# Nanobody replacements against a P-II family nitrogen regulator

An arginine stands out on one helix of this target, a positive charge at a site otherwise made of aspartates, a histidine, a threonine and nonpolar residues. The target is a P-II family nitrogen regulator from Pseudonocardia, possibly one domain of it, and the binder is a 113-residue nanobody. All structures and changes in binding described here come from computation, not measurement.

Target sequence: MKLVSAVIAPERFAAVREALRTFADLGLTVTEVFERDRSGRHEEVYRGRHVQVDVSPGVRMEIVAPDGDAADLVHIIARVAAGQPGDGRVWVCPVEAMVRVRTGERGVDAL

Starting nanobody: QVQLVESGGGLVQPGRSLRLSCAASGYILGKYLVAWYRQAPGKQRELVASIRSSDRTYYADSVKGRFTISRDNGKNTVYLQMNSLKPEDTAVYYCNVGGLDYWGQGTQVTVSS

Predicted starting complex, target first:
């Protein structure tokens, strides 16, 4: 099993979610995050004042999938997240074990 | 540029079979997820079947047991074998590489008496 993770622009999330429907019943965990932008600081308004910040909002996606699905997931996420105004990163980690809490199913059966 | 061409559609009676083909140029289909979608008049395009780069397959419940997706990497072609066709299978069928925003003309399948 593999964990496919990504952090993408919030504006790209709907398009990525739609493109991933080809996997039907895909388990997807979504987290709102703030990501340090390499392009430098930007200005936001806080309590009526302009404040310099060096982070911007992002969406983190996490998908545990069979080994055979990881390459397709990376390809689809990377291609679709690169749309305008898009940037992001996609990475893959091995998953040693997984248990579905409700049923006790293990490994790929816990998907 | 990628070009995907669907073929093999036609008019058939209920219970008959058709085989659709998706041929590509400029793109190696065996490296990617390839899916068949269909769109009936007045309805949204829906996923019918997909084949992953690992050759794992998926089928919509409405076609499971009747349709088979396969690929021939030597011909750079993906097929949809459609058996036991029903009137509700009437639609334009499209193939698509997952994540690619390209949709060709499709191939019409019509199932009627």
């Amino acid at each position: 099993m593999k964990l496919v993770s990504a952090v993408i622009a919030p504006e790209r999330f709907a398009a990525v979610r739609e493109a991933l429907r080809t996997f039907a019943d895909l388990g997807l965990t979504v987290t709102e995050v703030f990501e340090r932008d390499r392009s430098g600081r930007h200005e936001e308004v806080y309590r009526g004042r302009h404040v310099q910040v060096d982070v911007s909002p992002g969406v983190r996606m996490e998908i545990v999938a069979p080994d055979g699905d990881a390459a397709d997931l990376v390809h689809i996420i990377a291609r679709v997240a690169a749309g305008q105004p898009g940037d992001g990163r996609v990475w893959v980690c091995p998953v040693e074990a997984m248990v579905r809490v409700r049923t006790g199913e293990r490994g790929v059966d816990a998907l | 540029q990628v070009q995907l061409v669907e073929s093999g559609g036609g008019l058939v009676q209920p219970g008959r079979s058709l085989r659709l083909s998706c041929a590509a140029s400029g793109y190696i289909l065996g490296k990617y997820l390839v899916a068949w979608y269909r769109q009936a008049p007045g309805k949204q395009r829906e996923l019918v079947a997909s084949i992953r780069s690992s050759d794992r397959t998926y089928y919509a419940d409405s076609v499971k047991g009747r349709f088979t997706i396969s690929r021939d990497n030597g011909k750079n072609t993906v097929y949809l074998q459609m058996n036991s066709l029903k009137p509700e299978d009437t639609a334009v069928y499209y193939c698509n590489v997952g994540g690619l925003d390209y949709w060709g003309q499709g191939t019409q399948v019509t199932v009627s008496s």

Numbering runs sequentially along each chain and follows no antibody scheme. The site covers the target's helical residues Gly68, Asp69, Asp72, His75, Ile76, Arg79 and Val80, and its loop residues Thr22, Phe23 and Asp25. Replacements are always in the nanobody, mostly in its binding loops, CDR1 to CDR3. Each design is built on and compared with the current lead, the best design so far.

## Design 1

Q: What does L100D, in CDR3, do to the starting nanobody?

A: Predicted affinity rises. Leu100 only grazes the target's Arg79, whereas Asp100 forms a salt bridge with it. A carboxylate appears to suit this positive neighbor better than a hydrocarbon does. The design becomes the current lead.

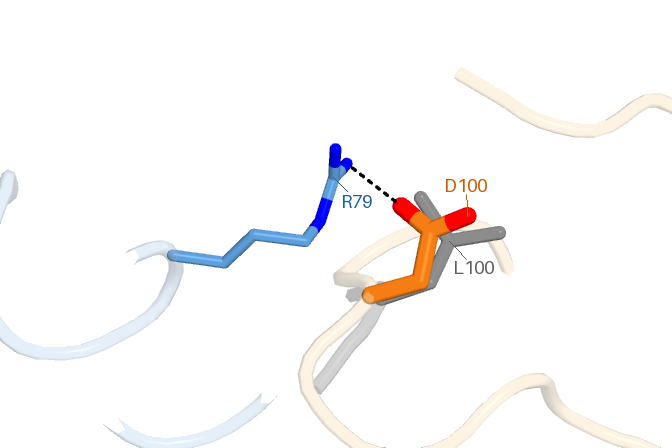
L100D beside the target's Arg79, with the old side chain in gray, the new one in orange and target residues in blue. Dashes in these pictures mark polar contacts in a single prediction; some don't hold up in repeat predictions, and the text doesn't count them.

## Design 2

Q: How does the current lead fare with Y27N, R52K, G98M and G99W?

A: Computed binding goes down, so the lead stays. In CDR2, Arg52 forms salt bridges with the target's Asp25 and Asp69. Lys52 keeps the charge but loses those bridges, hydrogen-bonding to the target's Thr22 instead. Asn27 makes no stable contact, and the bulky Met98 and Trp99 only brush the helix. The nanobody's Leu33 also loses its backbone hydrogen bond to the target's Asp72. Any of these changes could contribute.

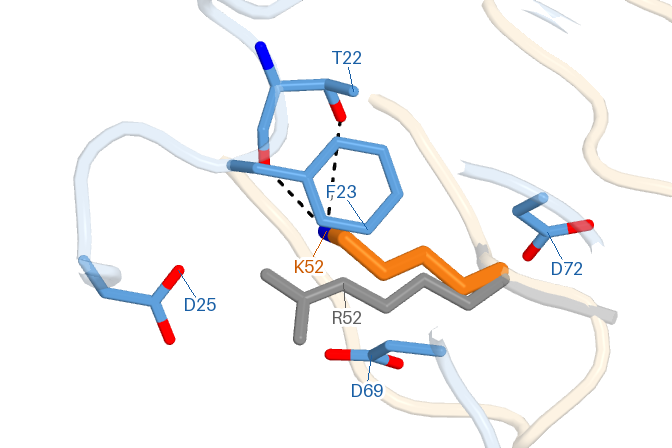
R52K with the target's Thr22, Phe23, Asp25, Asp69 and Asp72.

## Design 3

Q: What follows from combining G30S, V34T, D55G and D100L?

A: This is a poorer predicted binder, and it is set aside. Positions 30, 34 and 55 have no lasting target contact before or after. Leu100 rests against the target's Arg79 but cannot form a salt bridge, the likeliest cause given Design 1.

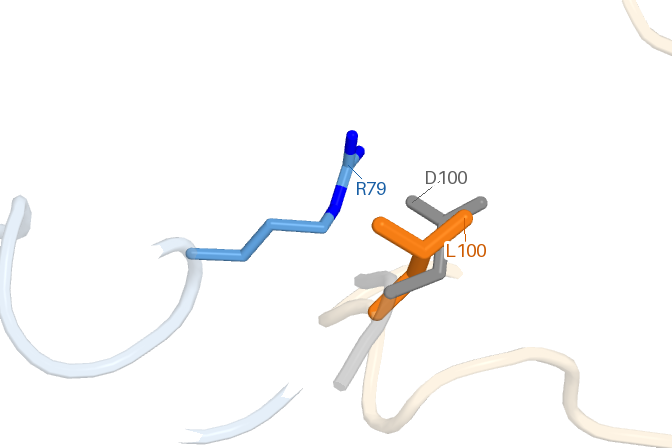
D100L beside the target's Arg79.

## Design 4

Q: What is the effect of K31P in CDR1?

A: Predicted affinity is about the same, and the lead is unchanged. Lysine and proline alike make only glancing contact with the target's Asp72, so the positive charge seems to add little here.

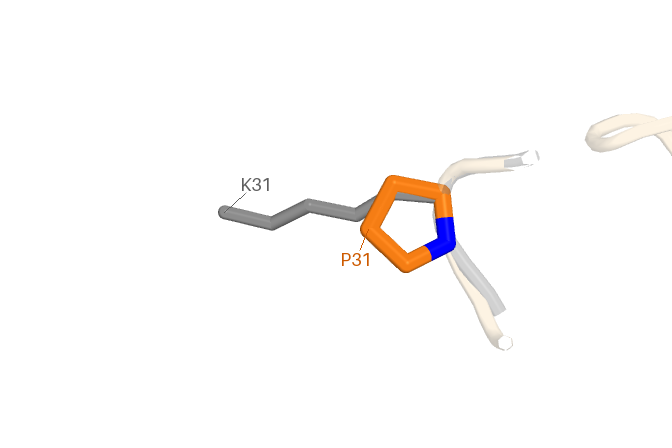
K31P, with no target residue near enough to be drawn.

## Design 5

Q: How do G30S, D55G, G98N and D100I perform together?

A: The design underperforms in silico and is dropped. Positions 30 and 55 remain off the interface. Asn98 gains a hydrogen bond to the backbone of the target's Ala19 and packs against its Ile76, but Ile100 cannot keep the salt bridge to the target's Arg79. That loss may outweigh the new contacts.

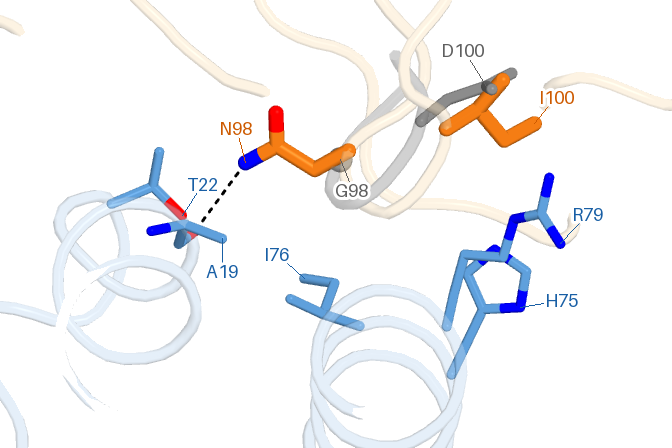
G98N and D100I with the target's Ala19, Thr22, His75, Ile76 and Arg79.

## Design 6

Q: What happens with Y32A, S50A, S53A and R56K?

A: Computed binding goes down sharply, with no reliable pose for the complex, and the lead stands. In the lead, Tyr32 lies against the target's His75, Ser50 hydrogen-bonds to the backbone of its Thr22, Ser53 hydrogen-bonds to its Asp72, and Arg56 pairs with its Asp69. The alanines remove a ring and the serine hydroxyls together, so no single loss can be blamed.

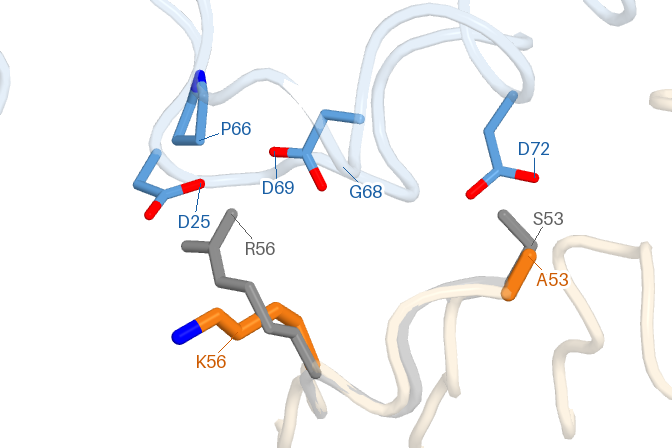
R56K and S53A, laid onto the earlier design's pose, with the target's Asp25, Pro66, Gly68, Asp69 and Asp72.

## Design 7

Q: Where do L33R, S50M, R52K and G99W take the current lead?

A: Predicted affinity falls steeply, and the design is discarded. No trustworthy pose emerges. In the lead, Leu33 sits against the target's Thr22, Phe23 and Asp72. Longer side chains at positions 33, 50 and 99 may crowd the interface, and Lys52 already lacked arginine's salt bridges in Design 2.

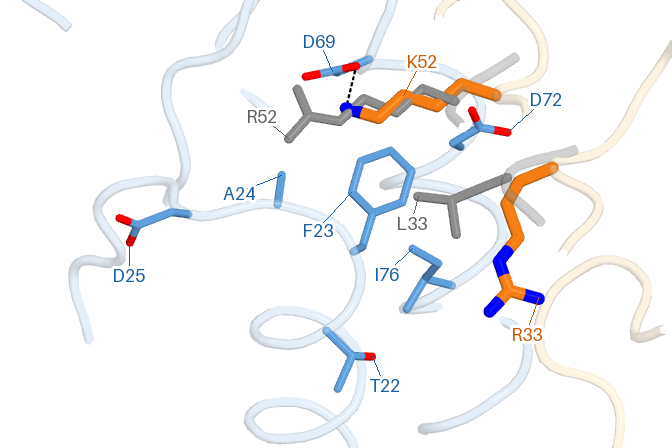
R52K and L33R with the target's Thr22, Phe23, Ala24, Asp25, Asp69, Asp72 and Ile76.

## Design 8

Q: What does S53K, in CDR2, do alone?

A: It gives a far poorer predicted binder with no dependable pose, so serine stays. Ser53 hydrogen-bonds to the target's Asp72 through both backbone and side chain. Lysine offers an opposite charge to that aspartate, but is probably too long to reproduce this close fit.

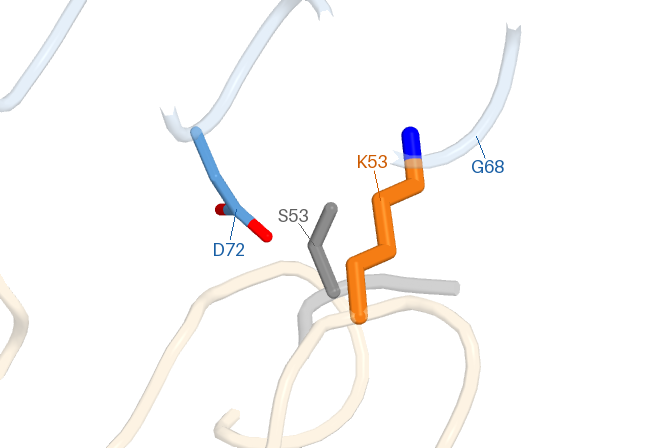
S53K near the target's Gly68 and Asp72.

## Design 9

Q: How does the set R52G, R56K, Y58K and G99K compare?

A: It underperforms heavily in silico and is not kept. The nanobody cannot be placed with confidence. Glycine removes the Arg52 side chain that links the target's Phe23, Asp25 and Asp69, while Lys58 replaces a ring that packs on the target's Ala24. Adding lysines apparently does not make up for such specific contacts.

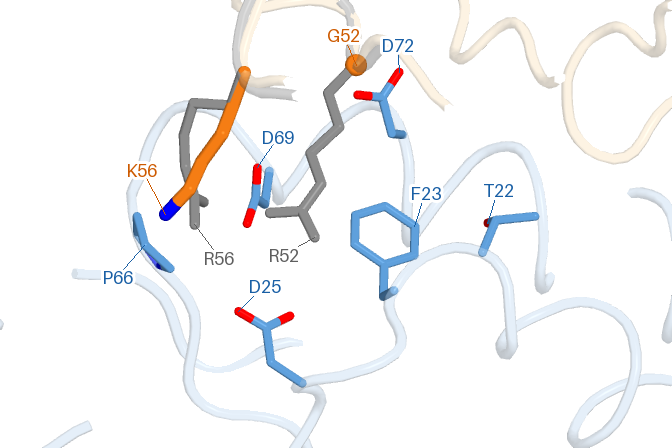
R52G and R56K, laid onto the earlier design's pose, with the target's Thr22, Phe23, Asp25, Pro66, Asp69 and Asp72.

## Design 10

Q: What comes of Y58N in CDR2 with G98L in CDR3?

A: Computed binding goes up, making this the current lead. Asn58 trades packing on the target's Ala24 for a hydrogen bond to its Thr22. Where Gly98 barely reaches the helix, Leu98 packs against the target's Ile76, a natural nonpolar pairing. Either replacement, or both, could account for the gain.

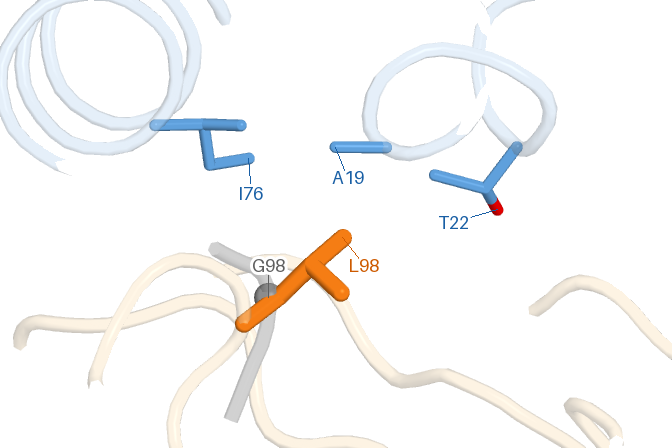
G98L with the target's Ala19, Thr22 and Ile76.

## Design 11

Q: What results from R56Y, N58D, L98T and D100N?

A: Predicted affinity falls a long way, and the lead holds. Tyr56 loses the salt bridge that Arg56 now makes with the target's Asp25, and Asp58 loses the hydrogen bond to its Thr22. Thr98 still contacts the target's Ile76. Neutral Asn100 gives up both the bridge to the target's Arg79 and a hydrogen bond to its His75. The lost charge pairs are plausible causes.

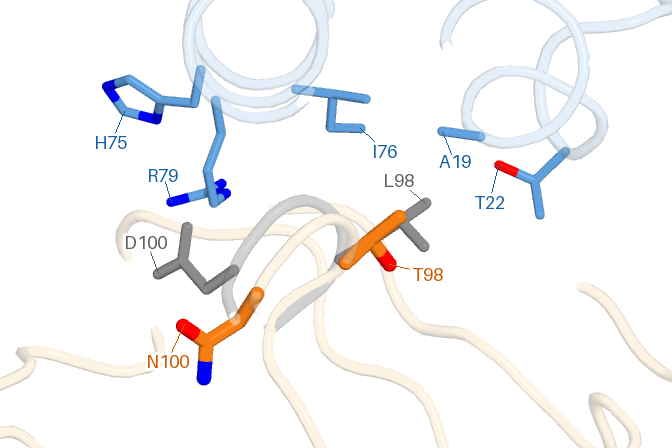
L98T and D100N with the target's Ala19, Thr22, His75, Ile76 and Arg79.

## Design 12

Q: How does the nanobody respond to R52L?

A: Computed binding drops severely and no credible pose remains, so arginine is retained. Arg52 packs on the target's Phe23, hydrogen-bonds to the backbone of its Thr22, and bridges its Asp25 and Asp69. Leucine could offer packing but none of that polar chemistry. Together with the lysine and glycine variants, this suggests a need for arginine's broad, charged tip.

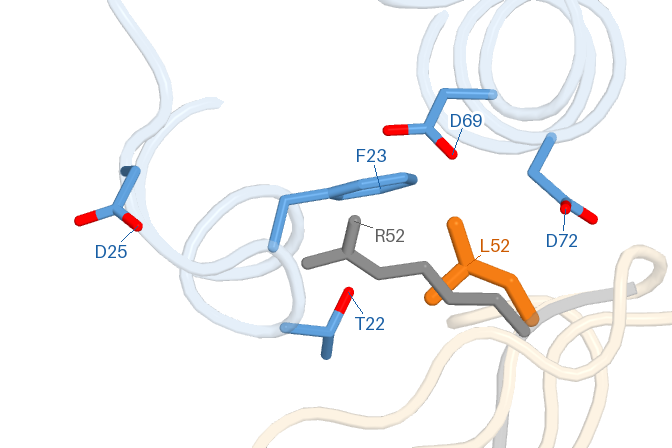
R52L with the target's Thr22, Phe23, Asp25, Asp69 and Asp72.

## Design 13

Q: What do L33I and D100R do as a pair?

A: They yield a much poorer predicted binder with no reliable pose, and neither is kept. Arg100 would put a positive charge beside the target's Arg79. Ile33 branches close to a backbone that hydrogen-bonds to the target's Asp72, which might disturb the fit. The two effects cannot be separated.

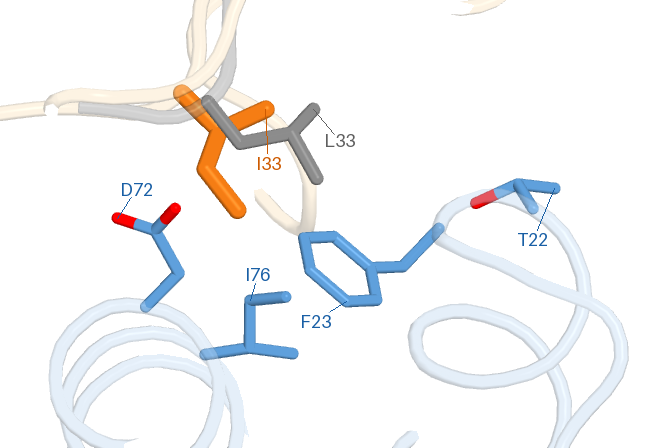
L33I with the target's Thr22, Phe23, Asp72 and Ile76.

## Design 14

Q: How do I28N, L29F, L33A and D55G fare?

A: The design outperforms the current lead in silico and takes its place. Ala33 keeps the backbone hydrogen bond and packing with the target's Asp72, while giving up leucine's contacts with its Phe23 and Ile76. The nanobody's Ser50 gains packing on the target's Thr22, and positions 28, 29 and 55 stay out of steady contact. These contacts do not clearly explain the gain.

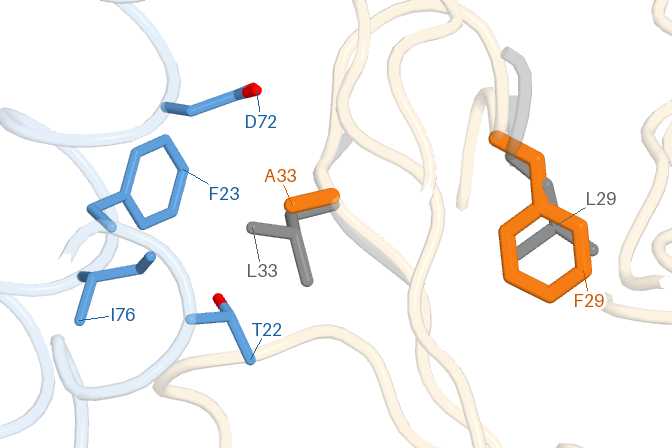
L33A and L29F with the target's Thr22, Phe23, Asp72 and Ile76.

## Design 15

Q: What is the result of A33N in CDR1?

A: Predicted affinity falls drastically, leaving no convincing pose, and Ala33 stays. Size alone is an unlikely reason, since leucine fits here. Asparagine's polar amide may be poorly suited to the space near the target's Phe23 and Ile76.

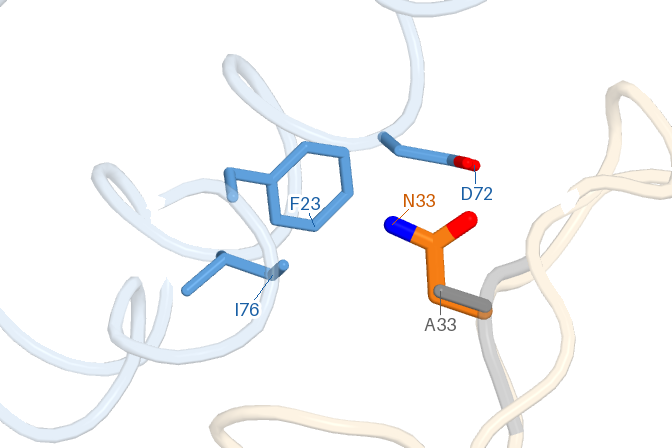
A33N, laid onto the earlier design's pose, with the target's Phe23, Asp72 and Ile76.

## Design 16

Q: What happens when N58Y and D100L restore two starting residues?

A: The design underperforms by a wide margin in silico and is set aside. Tyr58 packs on the target's Thr22, which Asn58 by now hardly touches. Leu100 loses the links to the target's His75 and Arg79. Despite new contacts elsewhere, removing Asp100 again accompanies a decline, making it the likelier cause.

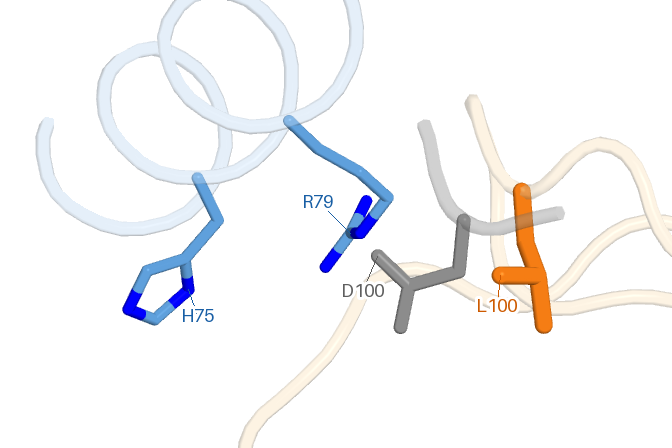
D100L beside the target's His75 and Arg79.

## Design 17

Q: What does Y32H, in CDR1, change?

A: Computed binding stays about level, and the lead keeps Tyr32. Histidine packs against the target's His75 as tyrosine does, suggesting that either flat ring serves.

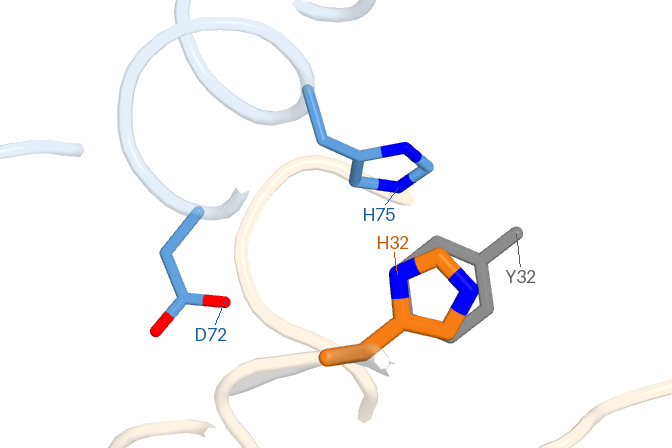
Y32H with the target's Asp72 and His75.

## The resulting nanobody

The best overall is Design 14, a far better predicted binder than the start, with a confidently modelled interface. It carries I28N, L29F, L33A, D55G, Y58N, G98L and L100D.

Final sequence: QVQLVESGGGLVQPGRSLRLSCAASGYNFGKYAVAWYRQAPGKQRELVASIRSSGRTNYADSVKGRFTISRDNGKNTVYLQMNSLKPEDTAVYYCNVLGDDYWGQGTQVTVSS

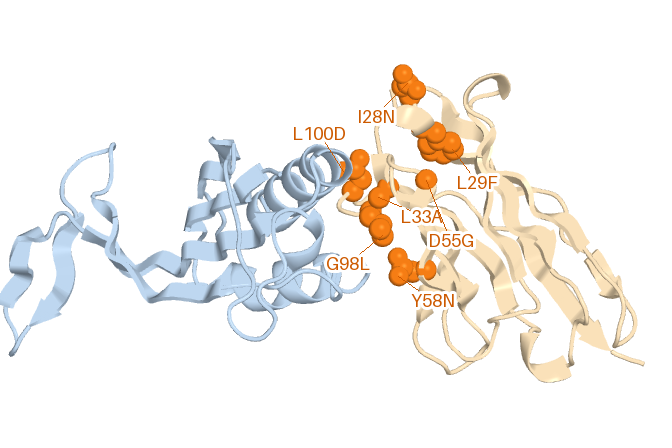
The whole final complex, with the target in pale blue, the nanobody in pale orange and side chains that differ from the start as orange spheres.

## What this target wants

The predictions favor precisely placed charges. The nanobody's Asp100 pairs with the target's Arg79 and His75, while its Arg52 spans the target's Asp25 and Asp69 and packs on its Phe23. The nanobody's Arg56 also reaches the target's Asp25, though it is never tested alone.

Against the target's Asp72, the predictions favor a small hydrogen-bonding serine at nanobody position 53 and a nonpolar alanine or leucine at 33. A ring at position 32 suits the target's His75. Leucine at 98 covers the target's Ile76, although its separate benefit is uncertain.

The choices to avoid, by the same predictions, are a neutral or positive residue at nanobody position 100, the loss of arginine at 52, lysine at 53 and asparagine at 33. Large side chains at 99 appear only in poorer predicted binders, always alongside other replacements.